The binder covers the edge of a β-sheet and the end of a neighboring helix on its target, a DUF3846 domain-containing protein from Pseudomonadota. It is an 84-residue minibinder that lays its first strand alongside a target strand, with its helix and the following loop resting nearby. All structures and changes in binding described here are computed, not measured.

Target sequence: MNTNYTVIRPDGTELNLHMDLPAAPTLQTLRSLIVPHLDGGDLEQVGVLHNGKGTDMFVDEEGLLKRLPRNDKATDIYRAHYLKQNPGVEPEQLGFIAGTAVIFDRRVWF

Starting binder: MKLFMTIDINPGGKTFSGGIYQPDPDDPNILLVIFPNDGVTLTVKTENGKKAIVKIESKEEKLSPEKREAIETVADSFKIEIVN

Folding the sequences together gives this model.
């Protein structure tokens, strides 16, 4: 299944990677793709709405503990569903994404 | 030469498009990252489970700032050391 995923670095640079993956990749496969881009932690899944579609974002599970830099692009993606559903909520009331984020073009976390 | 994946990066607003390849099917420890439109090839060698960029080839004799940033983006994102 053709799958695109984007590595979003905190400085705003993006790497777009494209490969063939199973519809439901194993955790081992996801780790092999995602963890090399993180800052020493294992992955943590965050469900997001991206481009009108429910997808999976992955972040360093220790990112806040390590005080990794805030990722503005990933934070905007993370908050987008909430702000769409709750237009009166101030963005600062929501959490943020720290460090590198990896976002897929489809659901891969089941 | 086997293509593993395509890669697009946009450091500083310039897009570099390429692929990650295994040039020798019998040696999985050597990969190439090739940006053909920019004339840049990175040789990545794996030793003891660690990846390093061991060679940088450029069509131009001198790397532009954009090419340096692209190479550093690949290295930083994949946690790869550049060893000249």

Each trial is compared with the parent sequence, meaning the best design up to that point. Edits are always to the binder.

## Trial 1: T73H

Carrying T73H, the design is predicted to be a far weaker binder than the parent sequence. Thr73, on the binder's helix, rests against target Leu15. With histidine there, the complex has no reliable predicted arrangement, so new contacts cannot be read. The ring may be too bulky for the space beside Leu15. Thr73 stays.

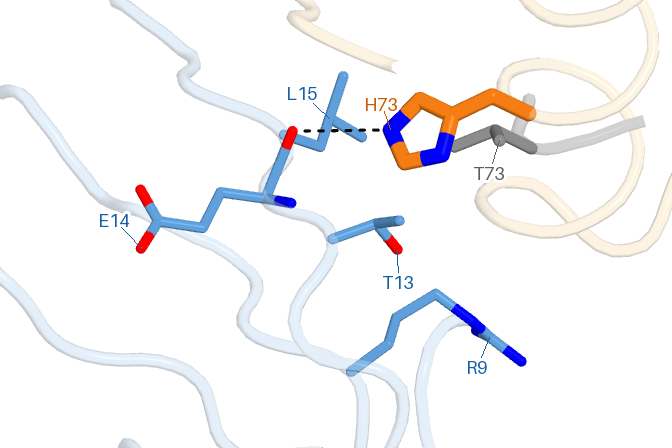
T73H near target Arg9, Thr13, Glu14 and Leu15, with the old side chain in gray, the new one in orange and target residues in blue. Each close-up shows one of several predicted models, with close polar atoms joined by dashes; the text goes by what most predictions agree on, which may be fewer bonds.

## Trial 2: D8L and F78I

For binding to the target, D8L with F78I is computed to be strongly unfavorable. In the parent sequence, binder Asp8 pairs its backbone with that of target Asn16, while Phe78 on the binder's helix lies against target His37. The variant cannot be placed on the target with confidence. It gives up both a charge and an aromatic ring, and this trial cannot separate their effects. Neither edit is kept.

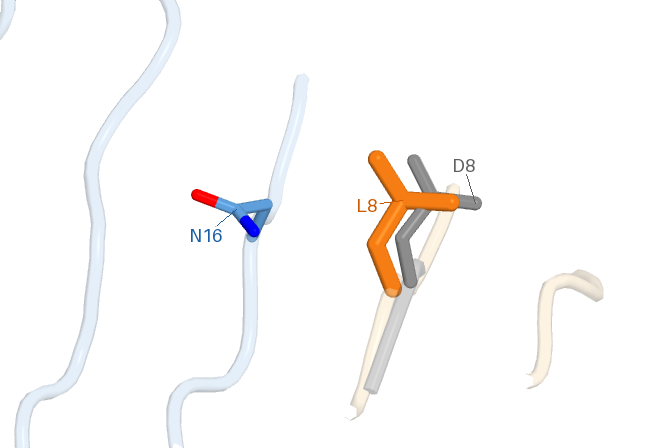
D8L beside target Asn16, with the variant laid onto the earlier design's pose.

## Trial 3: D8Y

Predicted affinity following D8Y turns out much lower. No dependable binding mode emerges, although tyrosine could in principle make the same backbone hydrogen bond to target Asn16 as binder Asp8. An edit at this position alone is therefore enough to upset the model, perhaps through added bulk or lost charge. The edit is dropped.

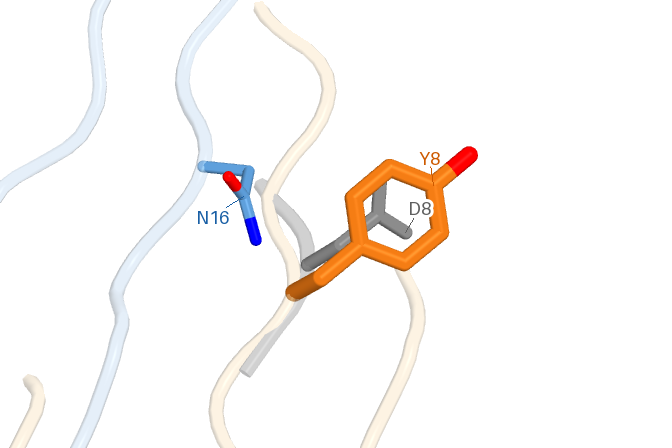
D8Y beside target Asn16.

## Trial 4: D8N

Modelled affinity after D8N stands below that of the parent sequence. Asparagine is close to aspartate in shape but neutral, and even this leaves the binder's placement uncertain. Every replacement of binder Asp8 removes its charge, so the carboxylate may matter, with the larger side chains perhaps adding a further cost. The backbone contact with target Asn16 does not explain this preference. Asp8 stays.

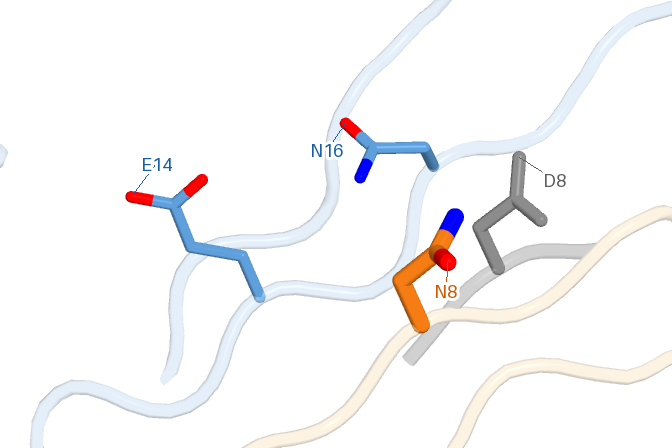
D8N near target Glu14 and Asn16.

## Trial 5: P11Q

My expectation from the model is that P11Q greatly strengthens binding. Pro11, in the binder's first strand, has no lasting contact with the target, whereas Gln11 lies against target Thr13. Next door, binder Asn10 gains a backbone hydrogen bond with target Glu14, extending the strand pairing. Proline lacks an amide hydrogen and restricts the backbone, so removing it plausibly lets the strand pair further.

Elsewhere, binder Met5 reaches target Tyr5, and binder Lys79 gains a hydrogen bond to the backbone of target Pro36. Lys79 loses its salt bridge with target Asp39, and binder Thr73 leaves target Leu15. P11Q enters the parent sequence.

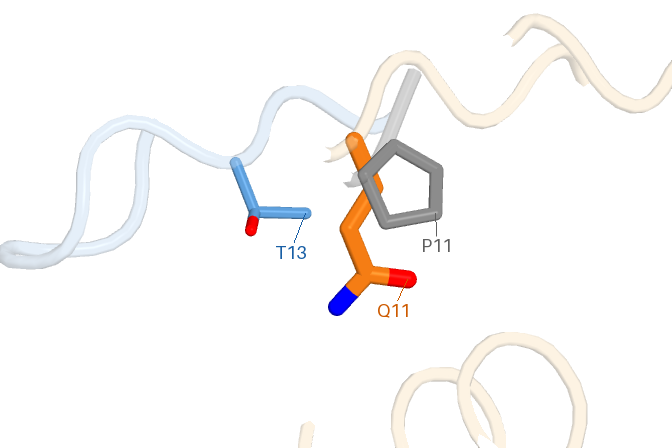
P11Q beside target Thr13.

## Trial 6: G19D

If G19D is tested, it is expected to come out behind the parent sequence. Position 19 is in the binder's second strand, and neither residue holds a contact with the target, so the interface offers no explanation. A charged side chain where glycine had none may disturb the binder's own fold. Gly19 stays.

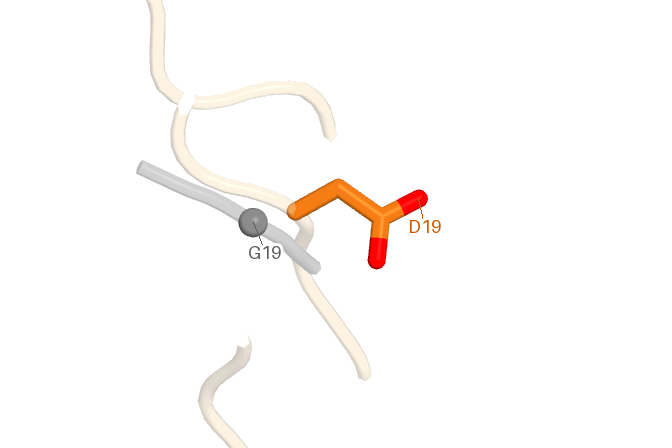
G19D, with no target residue close enough to be drawn.

## Trial 7: K79V

With K79V, the design is predicted to bind more weakly than the parent sequence. Lys79, in the loop after the binder's helix, donates hydrogen bonds to the backbone of target Pro36, His37 and Leu38. An ammonium group suits the exposed carbonyls at a helix end, whereas valine only leans on Pro36.

The neighbors shift too. Binder Ser77 loses its contact with target Leu15 and its side-chain hydrogen bond to His37, and binder Phe78 also parts from His37. Binder Thr73 returns to Leu15, apparently without making up the difference. Lys79 stays.

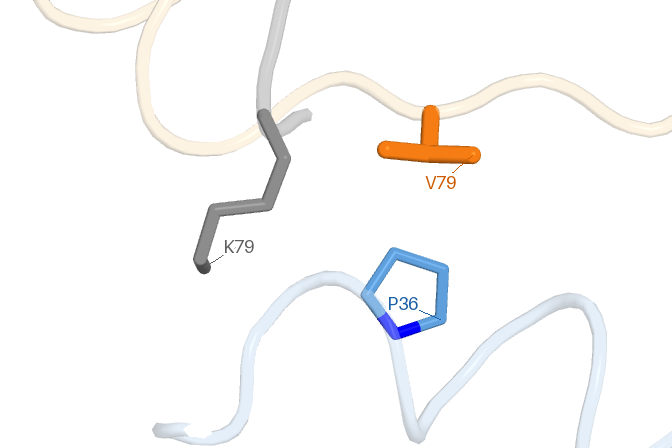
K79V beside target Pro36, with the old binder laid onto the new pose.

## Trial 8: T6S and D76K

The predicted effect of T6S with D76K on binding is strongly unfavorable. In the binder's first strand, Ser6 keeps the backbone pairing that Thr6 makes with target His18. On the binder's helix, Asp76 only grazes target Arg9, but Lys76 presses against it and brings like charges together. Binder Met5 loses target Tyr5, and the side chains of binder Ser77 and Lys79 lose their hydrogen bonds to target His37, though Lys79 settles against target Pro36.

Repulsion from Arg9 is a plausible cause, but serine also favors strands less than threonine does, and neither edit is tried alone. Both are dropped.

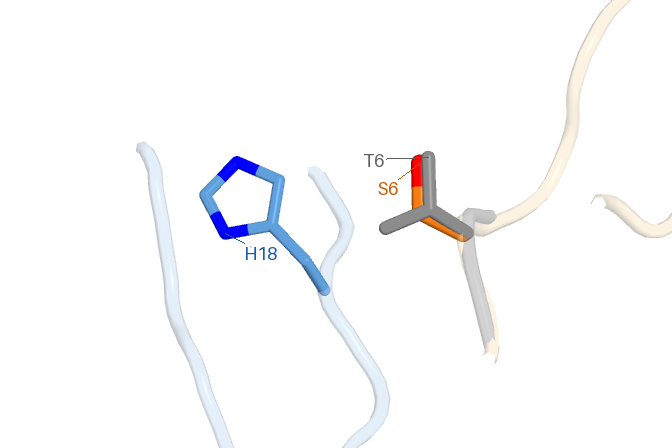
T6S beside target His18.

## Trial 9: I9V

Computed affinity following I9V turns out essentially unchanged. Both isoleucine and valine sit against target Leu15 from the binder's first strand. Each is hydrophobic and β-branched, and the extra carbon of isoleucine seems to add little. The parent sequence keeps Ile9.

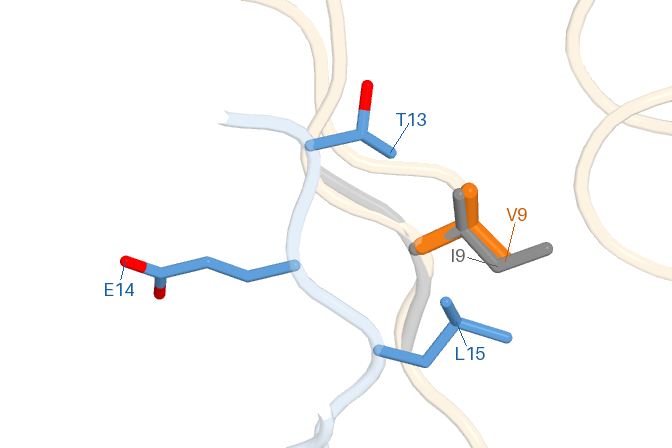
I9V near target Thr13, Glu14 and Leu15.

## Trial 10: F4H

Predicted affinity after F4H stands about level with that of the parent sequence. Phe4, early in the binder's first strand, just brushes target His18 and Met19, and His4 brushes only Met19. So marginal a contact probably leaves little to lose when the ring becomes polar. The edit is not carried forward.

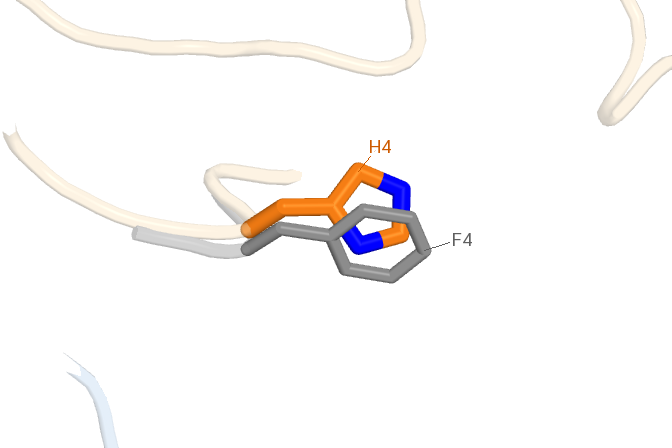
F4H, with no target residue near enough to be drawn.

## Trial 11: K79R

My reading of the prediction is that K79R weakens binding. Binder Arg79 keeps hydrogen bonds to the backbone of target His37 and Leu38 but loses the one to Pro36. It also lies against target Asp39 and forms a salt bridge with it. Positive charge alone thus seems insufficient, and the compact tip of lysine may fit the helix end better than a broad guanidinium group. Lys79 stays.

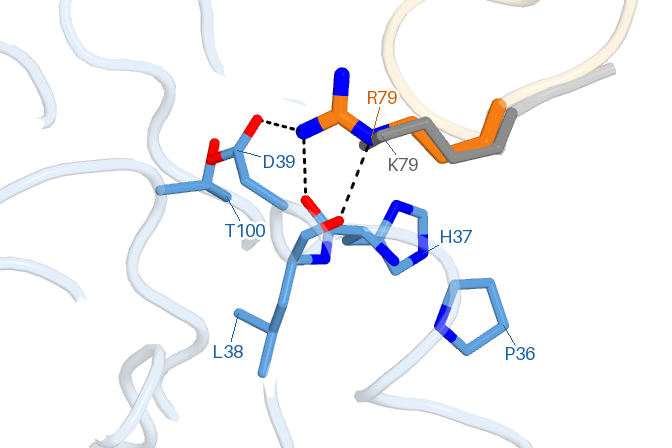
K79R among target Pro36, His37, Leu38, Asp39 and Thr100.

## Trial 12: F78H

Put to the test, F78H is predicted to fall behind the parent sequence. Binder Phe78 touches both Leu17 on the target's strand and His37 on its helix, while His78 reaches only His37. A smaller, more polar ring probably covers this partly hydrophobic patch less well. Phe78 stays.

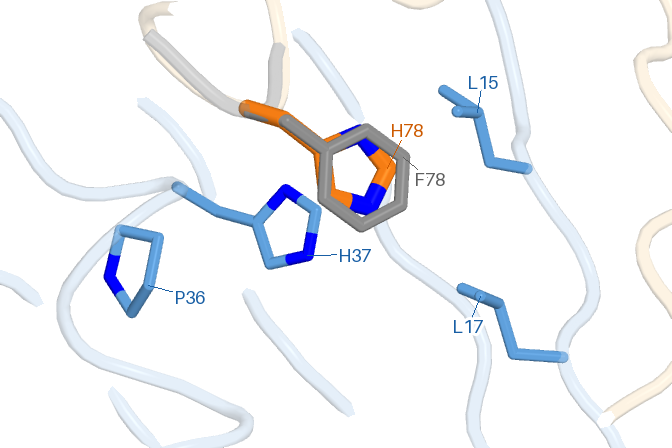
F78H among target Leu15, Leu17, Pro36 and His37.

## Trial 13: S77L

Carrying S77L, the binder is expected to hold the target far more weakly than the parent sequence does. Ser77, on the binder's helix, tucks against target Leu15 and hydrogen-bonds to target His37 through both backbone and side chain. The leucine variant yields no trustworthy complex. Leucine has no hydroxyl and is probably too large for this close approach. The edit is dropped.

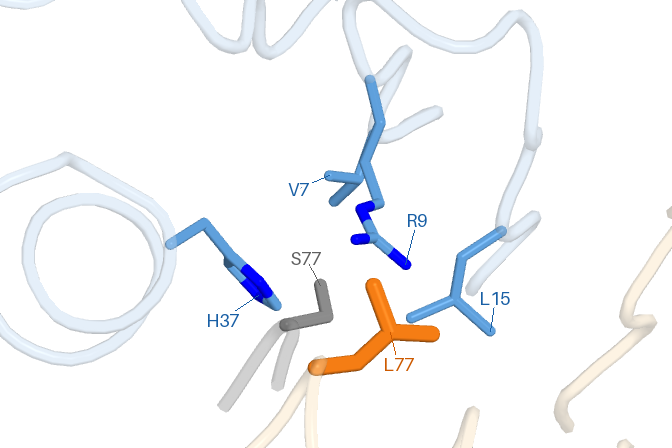
S77L among target Val7, Arg9, Leu15 and His37.

## Trial 14: G12K

For binding to the target, G12K is computed to be favorable. Position 12 lies in the loop after the binder's first strand, where neither glycine nor lysine makes a persistent target contact. The contacts do not account for the gain, though replacing glycine might steady the loop. G12K joins P11Q in the parent sequence.

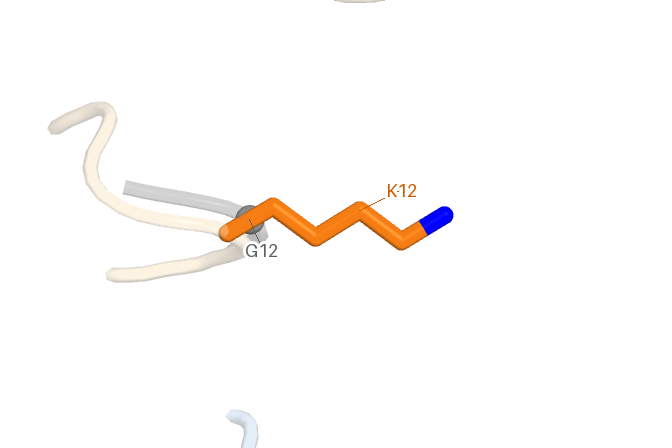
G12K, with no target residue close enough to be drawn.

## Trial 15: S77D

Modelled affinity following S77D turns out much lower. Binder Asp77 keeps serine's contacts with target Leu15 and His37, presses against His37 as well, and adds a salt bridge to target Arg9. Binder Gln11 also gains a hydrogen bond to target Thr13. However, binder Lys79, now resting on target Pro36, loses its backbone partners His37 and Leu38, and binder Met5 loses target Tyr5.

Together with S77L, this suggests that the site tolerates little beyond serine's size. Partly burying a carboxylate may also cost more than the salt bridge returns. Ser77 stays.

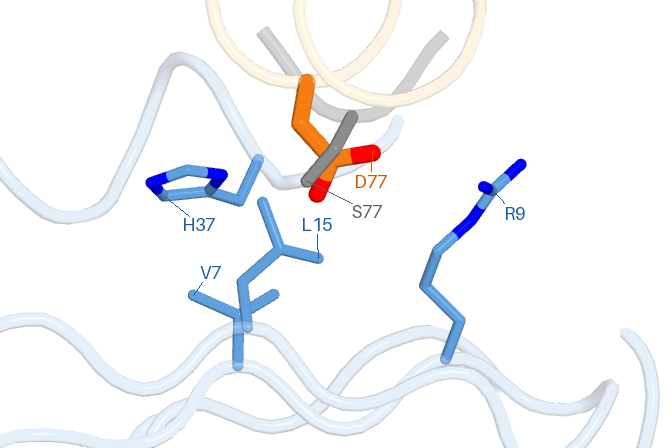
S77D among target Val7, Arg9, Leu15 and His37.

## Trial 16: F4L and I9V

Predicted affinity after F4L and I9V stands above that of the parent sequence. Binder Leu4 skims target Met19 as Phe4 does, and binder Val9 keeps the contact with target Leu15. Elsewhere, binder Phe78 loses touch with target Leu17, so the contacts do not explain the improvement. I9V alone makes little difference in an earlier parent sequence, which points toward F4L or the combination, but F4L is never tried by itself. Both edits are kept.

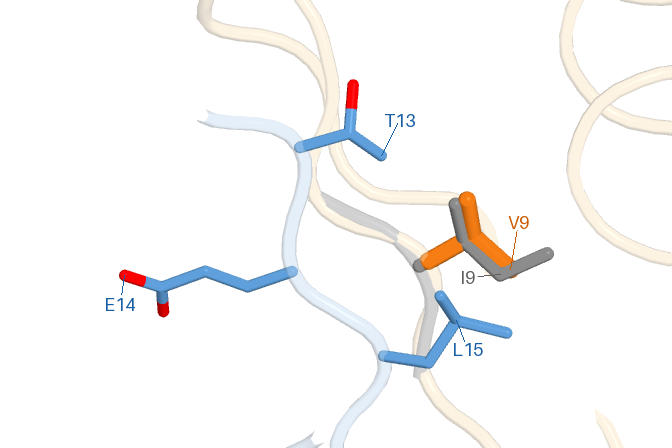
I9V near target Thr13, Glu14 and Leu15.

## The resulting design

The best design overall carries F4L, I9V, P11Q and G12K, and is predicted to bind far better than the starting binder.

Final binder: MKLLMTIDVNQKGKTFSGGIYQPDPDDPNILLVIFPNDGVTLTVKTENGKKAIVKIESKEEKLSPEKREAIETVADSFKIEIVN

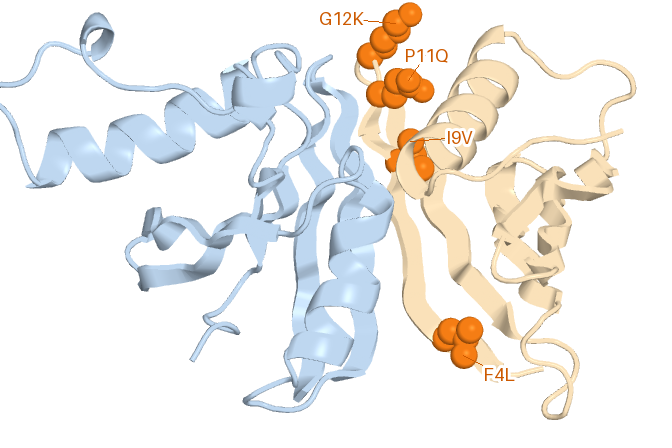
The whole final complex, with the target in pale blue, the binder in pale orange and the side chains that differ from the start as orange spheres.

## What this target wants

The predictions favor a binder strand that pairs along the target's sheet edge, with binder Thr6, Asp8 and Asn10 bonded backbone to backbone with target His18, Asn16 and Glu14. Hydrophobic side chains fill the positions between. Binder Met5 covers target Tyr5, Leu17 and Met19, binder Ile7 meets Leu17, and valine or isoleucine at binder position 9 meets target Leu15. Glutamine is strongly preferred to proline at binder position 11, and in the final model it hydrogen-bonds to target Thr13.

On the binder's helix and following loop, the predictions favor a small hydroxyl-bearing Ser77 between target Leu15 and His37, a nonpolar aromatic Phe78 against His37, and Lys79 reaching the backbone of target Pro36, His37 and Leu38. Binder Asp76 forms a salt bridge with target Arg9 in the final model. For reasons the contacts leave open, the binder also fares best with aspartate at 8, lysine at 12, glycine at 19, and Leu4 together with Val9.

The predictions argue against histidine at binder position 73, larger side chains at 77, a polar ring at 78, valine or arginine at 79 and, less certainly, a positive charge facing target Arg9. An added salt bridge is no assurance of better predicted binding, since K79R and S77D each gain one and still fall behind while losing hydrogen bonding to the end of the target's helix.